Target: thioesterase domain-containing protein from Bacillales.

Target sequence: MIRLAERAQATFWGVLGCEVVQANASKATICLDASDRHLNLLGIVHGGVLMSLLDNAMGLVVMLAAPEERTVTANLNTQFLSSSKGGVLLCEAELVHRTARTLTLQAQIKDDSGKLLGLGSGAYRII

Starting minibinder: SGLSPASVRRLREAILKVLLPNVPSFSESDVTLEQLSTGRTAMQFLVRIRRRILAKGELSPKVNDAFGGFADLFVELRREDLEAAQ

Folding the sequences together gives this model.
Amino acid sequence: MIRLAERAQATFWGVLGCEVVQANASKATICLDASDRHLNLLGIVHGGVLMSLLDNAMGLVVMLAAPEERTVTANLNTQFLSSSKGGVLLCEAELVHRTARTLTLQAQIKDDSGKLLGLGSGAYRII
Amino acid sequence: SGLSPASVRRLREAILKVLLPNVPSFSESDVTLEQLSTGRTAMQFLVRIRRRILAKGELSPKVNDAFGGFADLFVELRREDLEAAQ
């Protein structure tokens, strides 16, 4: 297989700077070293970066769980719990439920000391 | 790296315990105390090592899962080091 991470480097995944820590068809952990370009005007990690990290991690699990399918994000819910001024962010996603056409996932983001920054859920539809 | 010297040694020992017997091309020189202690974070080192193992076709399911455990350990050690410094 061409590694998913190598193909993804040329896309929004690479623009953000995401890297795979561990991944299989039920769970994945990705990381992002958040630098100044990931911050909002208040100097904290942009909410859109956190949402994108959640979507990327859950999407990675979806691609591994349904490797022959084309899927799209059907919804993404995010709870922003604590702010971060940057540094390493870790996002762990897990497949929770699957039907014939929909995969449902949960994910969480922590900083490198284990502080919970956000929680997310998502549904991904086979098209 | 973000870790104390004791935590760096613990992380290195955990990495070696899994990777030496399970990754044919891997050796102790591929993960030194200096490598884990330098750079921005030990997490970036873990990502780099995983990528190299993957590129050689040696990232078995067992080894792949172990990287999740190394990342969990890094976070635990970082938290412990921060608490000890208070």
């Amino acid at each position: 297989m061409i590694r998913l991470a190598e193909r993804a480097q040329a896309t929004f995944w690479g623009v953000l700077g995401c890297e795979v820590v561990q991944a299989n068809a039920s769970k994945a952990t990705i990381c992002l070293d958040a630098s100044d370009r990931h911050l909002n005007l208040l100097g904290i990690v942009h909410g859109g970066v956190l949402m994108s990290l959640l979507d990327n991690a859950m999407g990675l699990v979806v691609m591994l769980a349904a490797p022959e399918e084309r899927t799209v994000t059907a919804n993404l819910n995010t709870q922003f719990l604590s702010s971060s001024k940057g540094g390493v962010l870790l996002c762990e996603a897990e497949l929770v439920h699957r039907t014939a056409r929909t995969l449902t996932l949960q994910a969480q983001i922590k900083d490198d000391s284990g502080k919970l920054l956000g929680l997310g859920s998502g549904a991904y539809r086979i098209i | 790296s973000g870790l104390s010297p004791a935590s760096v040694r613990r992380l290195r020992e955990a990495i070696l315990k899994v990777l030496l017997p399970n990754v044919p091309s891997f050796s102790e020189s591929d993960v030194t105390l200096e490598q884990l202690s330098t750079g921005r974070t030990a997490m970036q080192f873990l990502v780099r090592i995983r990528r190299r193992i993957l590129a050689k076709g040696e990232l078995s399911p067992k080894v792949n899962d172990a990287f999740g455990g190394f990342a969990d350990l890094f976070v635990e050690l970082r938290r412990e080091d921060l608490e000890a410094a208070q």

All structures and binding effects described here were computed, and none was tested experimentally.

## Design 1: p.Phe74Tyr

The edit p.Phe74Tyr added a hydroxyl to a ring on binder helix 4 that rested against target Asp112. The result was a large predicted loss. The model could not place the variant reliably on the target. The hydroxyl may have lacked room, or been costly to bury where a nonpolar ring edge had sat.

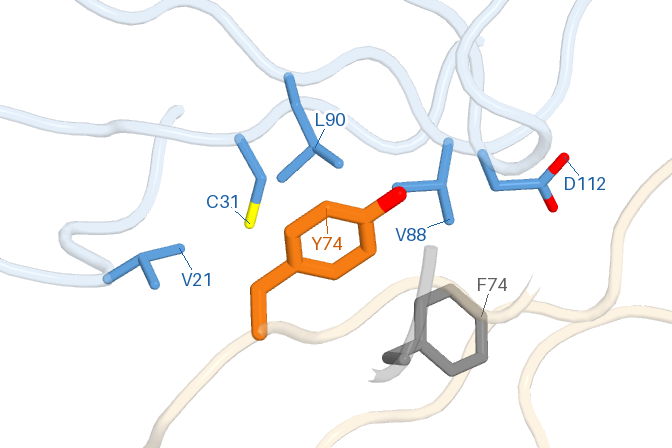
The p.Phe74Tyr variant overlaid on the reference pose, with the old side chain gray, the new one orange, and target Val21, Cys31, Val88, Leu90 and Asp112 blue. Here and below, any dashes link polar atoms that lie close in one sampled model; some don't hold up in repeat predictions, and the text doesn't count them.

## Design 2: p.Met43Gly

Met43, on binder helix 3, lay against target Val88 and Leu90, and p.Met43Gly removed its side chain. By the model, this design was much less likely to bind. No dependable binding arrangement emerged. Glycine probably left the hydrophobic patch uncovered, and its flexibility may also have loosened the helix.

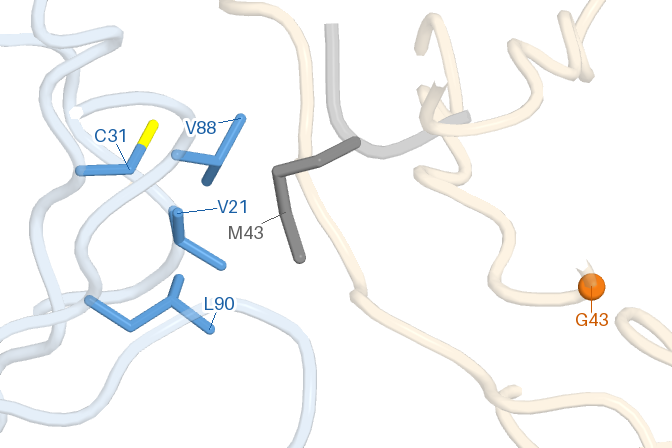
The p.Met43Gly variant on the reference pose, beside target Val21, Cys31, Val88 and Leu90.

## Design 3: p.Arg50Asn

The edit p.Arg50Asn shortened a helix 3 residue that contacted target Val20 and Val21 and hydrogen-bonded to the Val21 backbone. The modelled interaction became far weaker, and the binder's position was left uncertain. Asparagine can donate hydrogen bonds, but it likely lacked the reach and packing surface that arginine brought to this strand.

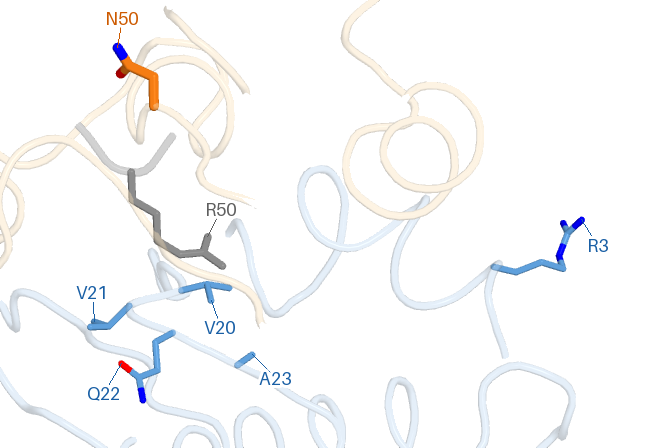
The p.Arg50Asn site with target Arg3, Val20, Val21, Gln22 and Ala23.

## Design 4: p.Asp65His

On binder helix 4, p.Asp65His replaced a carboxylate that hydrogen-bonded to target Gln22 and Asn24. The design underperformed the reference in silico. His65 only grazed Gln22 and kept neither bond, suggesting that the bulkier ring fitted these amides less well than a short polar side chain.

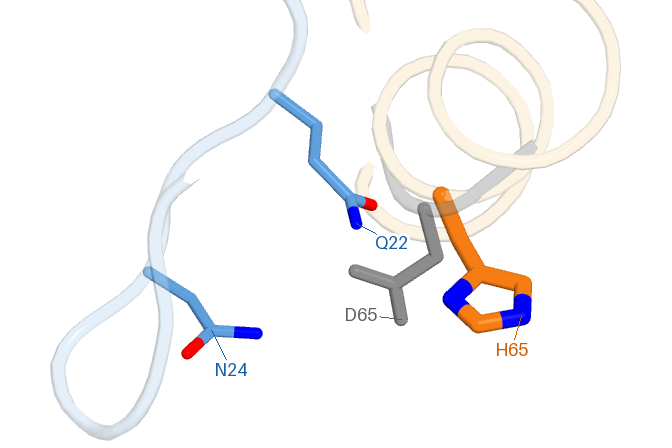
The p.Asp65His edit beside target Gln22 and Asn24.

## Design 5: p.Val47Trp

Binder Val47 sat on helix 3 against target Glu19, and p.Val47Trp put a large indole there. A large predicted loss followed. With no trustworthy complex to inspect, the likeliest explanation was that tryptophan did not fit where the helix ran close to the target's strands.

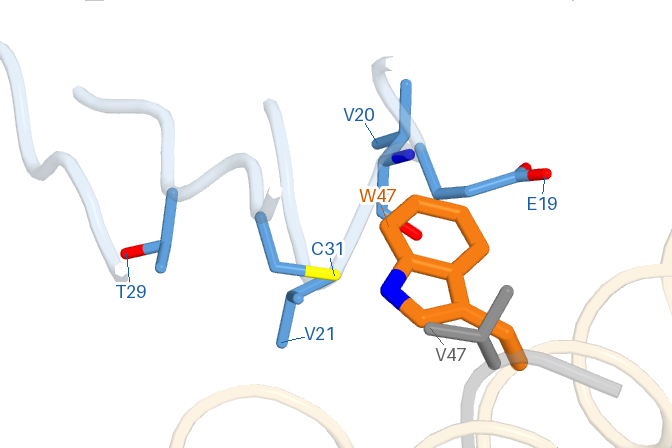
The p.Val47Trp variant on the reference pose, near target Glu19, Val20, Val21, Thr29 and Cys31.

## Design 6: p.Val47Ala

The edit p.Val47Ala trimmed the same valine, the neighbour of target Glu19, to a methyl group. This made the modelled interaction much weaker. Ala47 still touched Glu19, while binder Arg40 stopped packing against target Asp33. Those changes hardly accounted for so large an effect, but together with tryptophan the result suggested that valine's particular size and shape mattered.

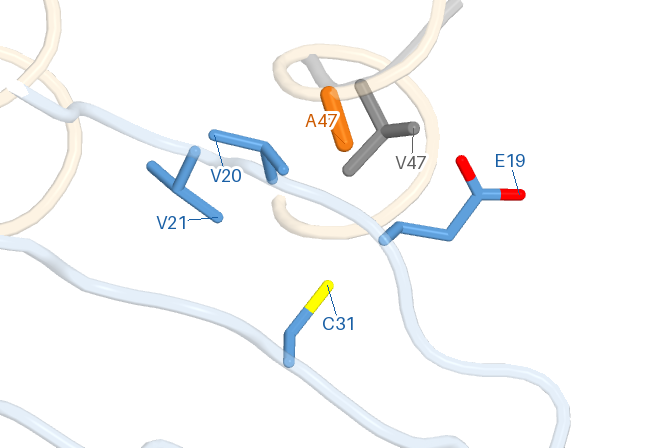
The p.Val47Ala site with target Glu19, Val20, Val21 and Cys31.

## Design 7: p.Met43Gln

With p.Met43Gln, the binder methionine covering target Val88 and Leu90 became a polar residue of similar length. The design underperformed by a wide margin in silico and had no well-defined docking position. Length alone was apparently insufficient, since an amide gives up water with little in return when pressed against hydrocarbon.

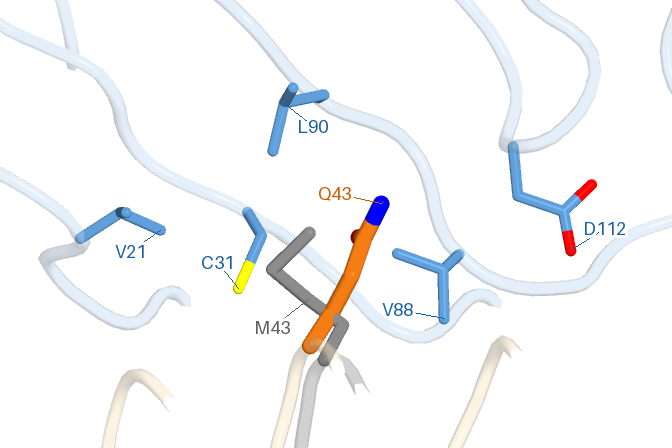
The p.Met43Gln edit among target Val21, Cys31, Val88, Leu90 and Asp112.

## Design 8: p.Met43Val

The edit p.Met43Val offered target Val88 and Leu90 a shorter, branched hydrophobe in place of methionine. The model judged binding much less likely and gave no reliable complex. Taken with glycine and glutamine, this implied that the position needed both reach and nonpolar character, which methionine combines with a good fit to helices.

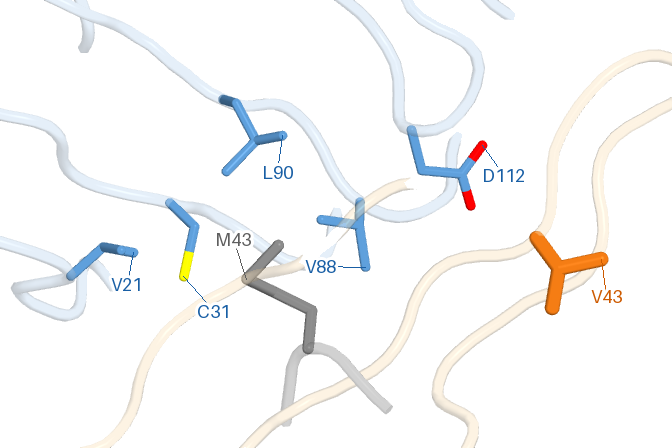
The p.Met43Val variant on the reference pose, facing target Val21, Cys31, Val88 and Leu90.

## Design 9: p.Val75Phe

Val75, on binder helix 4, met the target loop at Asp112 and Ser113, and p.Val75Phe made it aromatic. The predicted loss was large. The binder could not be positioned with any certainty, perhaps because the ring could not reproduce valine's compact fit against the loop.

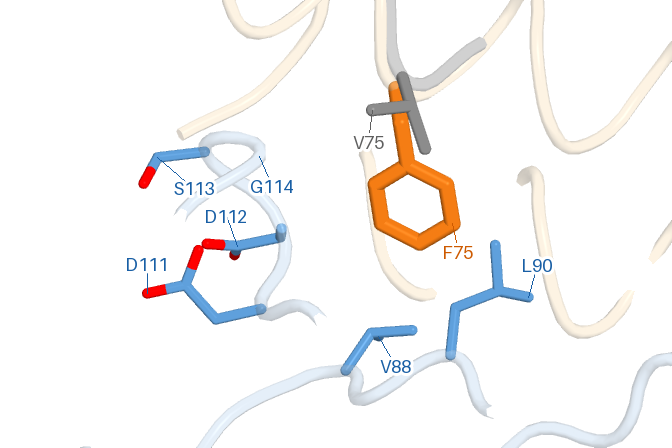
The p.Val75Phe site with target Val88, Leu90 and Asp111 through Gly114.

## Design 10: p.Asn64Asp

The edit p.Asn64Asp put a negative charge on a helix 4 residue that hydrogen-bonded to the backbone of target Ala23. It brought a predicted gain, and the design became the reference. Asp64 kept that bond and also packed against target Gln22, although binder Asp65 lost its hydrogen bond to Gln22. A better local fit along the strand may have helped, without the charge itself necessarily being responsible.

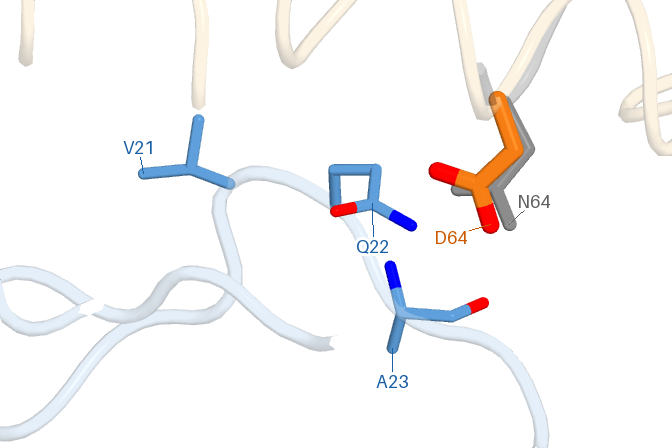
The p.Asn64Asp edit alongside target Val21, Gln22 and Ala23.

## Design 11: p.Val75Trp

With Asp64 carried forward, p.Val75Trp enlarged the binder valine touching target Asp112 and Ser113. The modelled interaction got weaker. Trp75 kept Asp112 and reached target Leu90 in place of Ser113, and binder Leu46 met target Val21. However, binder Thr41 lost its packing with target Val88, as did binder Phe74 and Arg78 with Asp112. The added bulk seemed to win contacts at its neighbours' expense.

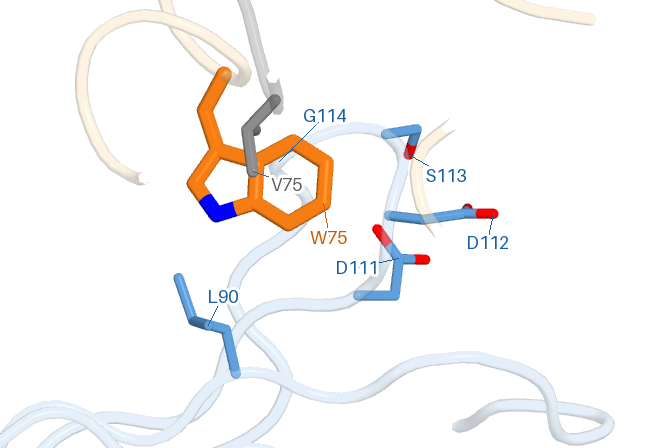
The p.Val75Trp site with target Leu90 and Asp111 through Gly114.

## Design 12: p.Asp64Glu

Binder Asp64 contacted target Gln22 and bonded to the Ala23 backbone, and p.Asp64Glu lengthened it by a methylene. Predicted binding was essentially unchanged, so aspartate stayed. Glu64 preserved those interactions and added packing with Ala23. Binder Met43 gained contact with target Val21, while binder Arg50 lost its bond to that residue's backbone, changes that may have cancelled out.

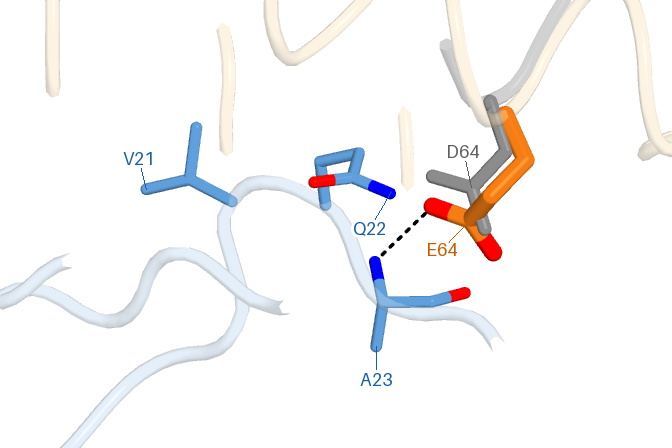
The p.Asp64Glu edit next to target Val21, Gln22 and Ala23.

## Design 13: p.Gln35Ala

The edit p.Gln35Ala shortened a residue on binder helix 2 that had no consistent contact with the target. By the model, the variant was far less likely to bind, and its placement was unresolved. Interface contacts did not explain this. The glutamine may have supported the binder's own fold.

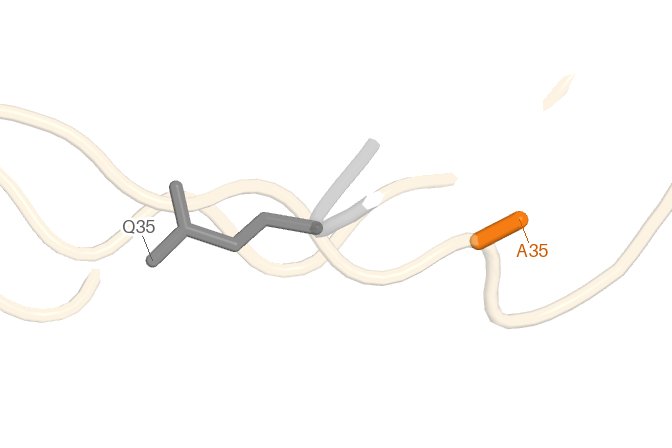
The p.Gln35Ala variant on the reference pose, with no target residue near enough to draw.

## Design 14: p.Gln44Arg

Gln44, on binder helix 3, only brushed target Asp33 in the reference, and p.Gln44Arg placed a positive charge there. The outcome was a large predicted loss. No credible bound structure was obtained, so there was no evidence of a salt bridge. An opposite charge nearby was evidently not enough, possibly because arginine was too long for the space.

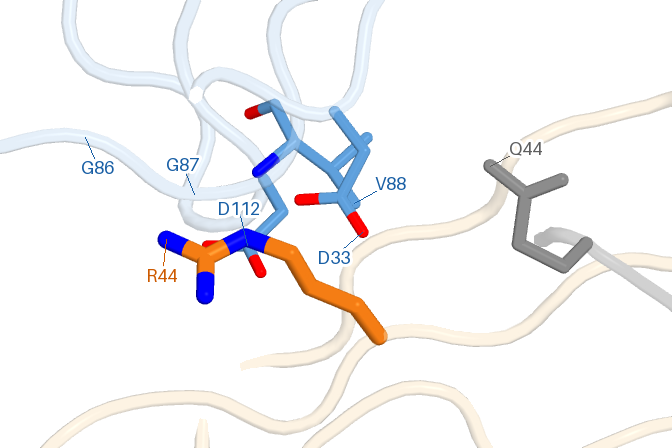
The p.Gln44Arg variant on the reference pose, near target Asp33, Gly86, Gly87, Val88 and Asp112.

## Design 15: p.Phe45Trp

The edit p.Phe45Trp enlarged an aromatic residue on binder helix 3 that made no persistent target contact. The design far outperformed the reference in silico and replaced it, carrying both Asp64 and Trp45.

Trp45 did not engage the target steadily either. Binder Arg50 shifted its packing from target Val20 to Gln22 and lost its bond to the Val21 backbone, and binder Thr41 left target Val88. These changes did not explain the gain. The indole may have improved packing within the binder and steadied helix 3.

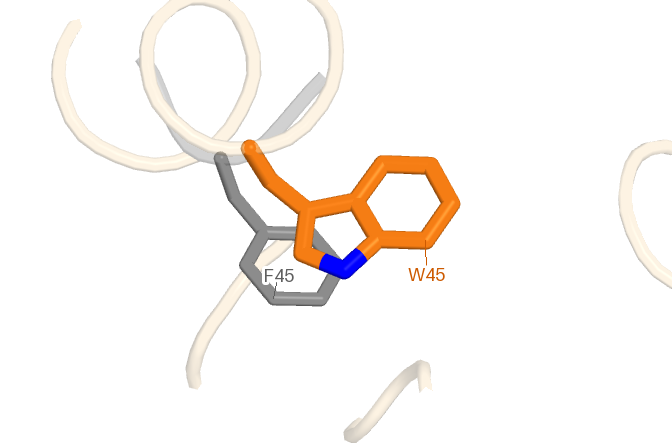
The p.Phe45Trp site, with no target residue close enough to show.

## Design 16: p.Asp64Ser

With p.Asp64Ser, a small neutral side chain replaced the binder aspartate that lay against target Gln22 and bonded to the Ala23 backbone. The modelled interaction held about level, and the edit was not kept. Ser64 only skimmed both residues. Meanwhile, binder Asp65 bonded to Gln22 again, binder Phe67 met target Val21, and binder Arg50 moved from Gln22 back to target Val20. These adjustments may have compensated, and the carboxylate appeared dispensable with Trp45 present.

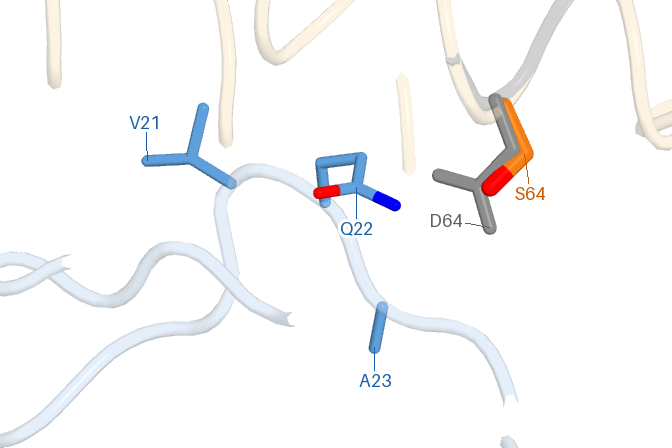
The p.Asp64Ser edit beside target Val21, Gln22 and Ala23.

## Design 17: p.Arg79Gln

The edit p.Arg79Gln removed the charge from a helix 4 residue in glancing contact with target Ser113. The design was about as likely to bind as the reference, by the model, and was not adopted. Gln79 packed more fully against Ser113, but this apparently peripheral contact seemed to count for little.

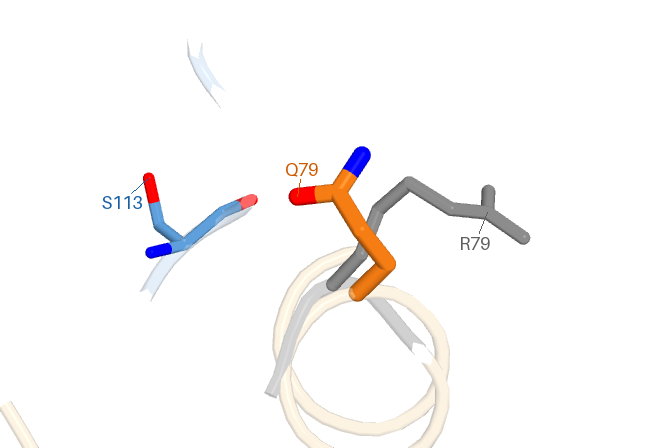
The p.Arg79Gln site with target Ser113.

## Design 18: p.Val47Lys

Binder Val47 still rested against target Glu19 when p.Val47Lys introduced a long, positive side chain. The modelled interaction weakened sharply. Lys47 packed against Glu19 and formed a salt bridge with it, but binder Arg51 lost its own bridge to that glutamate. Binder Arg50 traded packing with target Val21 for a bond to the Ala23 backbone, and binder Leu46 picked up Val21. Lysine likely just displaced an existing ion pair while sacrificing valine's fit.

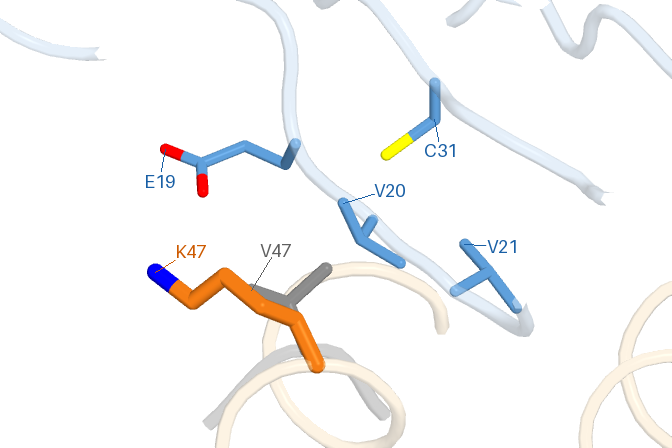
The p.Val47Lys edit among target Glu19, Val20, Val21 and Cys31.

## Design 19: p.Asp65Asn

Binder Asp65 hydrogen-bonded to target Asn24, and p.Asp65Asn neutralised it at nearly the same size. There was no appreciable predicted gain or loss, and the reference stood. Asn65 lost that bond and lightly touched target Gln22 and Lys27, while binder Asp64 gained a hydrogen bond to Gln22. The neighbouring polar residues seemed able to cover for each other.

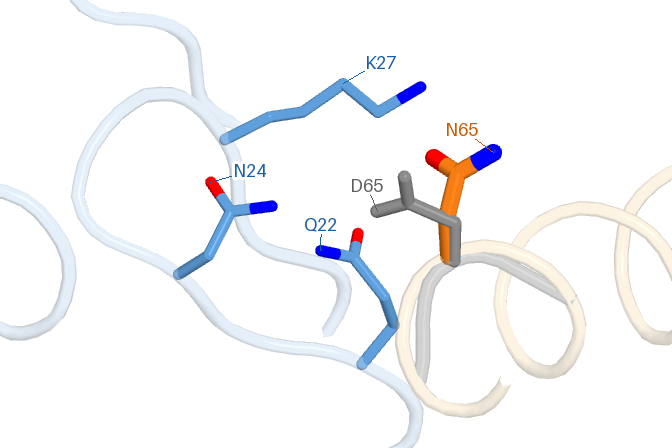
The p.Asp65Asn site with target Gln22, Asn24 and Lys27.

## The resulting binder

Design 15 was the best overall. It combined p.Asn64Asp with p.Phe45Trp and showed a large predicted gain over the start, with a confidently modelled interface.

Final sequence: SGLSPASVRRLREAILKVLLPNVPSFSESDVTLEQLSTGRTAMQWLVRIRRRILAKGELSPKVDDAFGGFADLFVELRREDLEAAQ

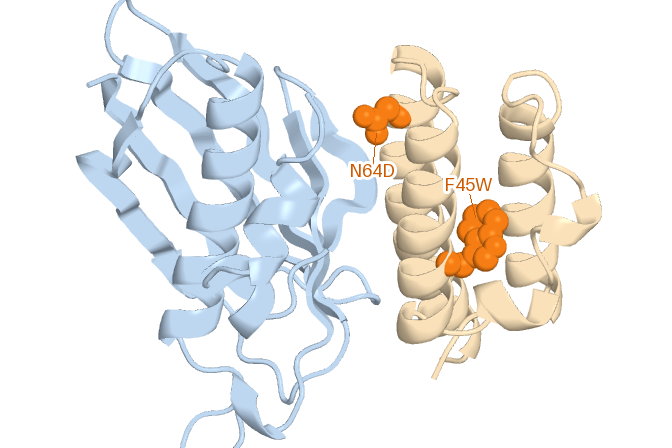
The whole final complex, with the target pale blue, the binder pale orange, and the side chains from p.Asn64Asp and p.Phe45Trp as orange spheres.

## What the predictions favored

Binder helices 3 and 4 carried the modelled interface. On helix 3, the predictions favored a long, nonpolar Met43 over target Val88 and Leu90, a compact, branched Val47 against target Glu19, and a far-reaching Arg50 along target Val21 and Gln22. Every replacement tried at these positions caused a large predicted loss. Binder Arg40 and Arg51 formed salt bridges with target Asp33 and Glu19, respectively, although neither was edited.

On helix 4, the model preferred Phe74 without a hydroxyl and a small Val75 against target Asp112, with binder Arg78 beside target Ser113. Polar binder positions were more forgiving: glutamate or serine matched Asp64, asparagine matched Asp65, and glutamine matched Arg79. Binder Asp72 lay near target Glu92, a possible repulsion that remained unexplored. Away from the interface, the predictions favored installing Trp45 and retaining Gln35.

The binder edits to avoid, by the model, were shortening Met43 or Arg50, making position 43 polar, resizing Val47, and placing aromatic bulk at 75 or histidine at 65. New positive charges at 44 and 47 were also disfavored, despite acidic target residues nearby.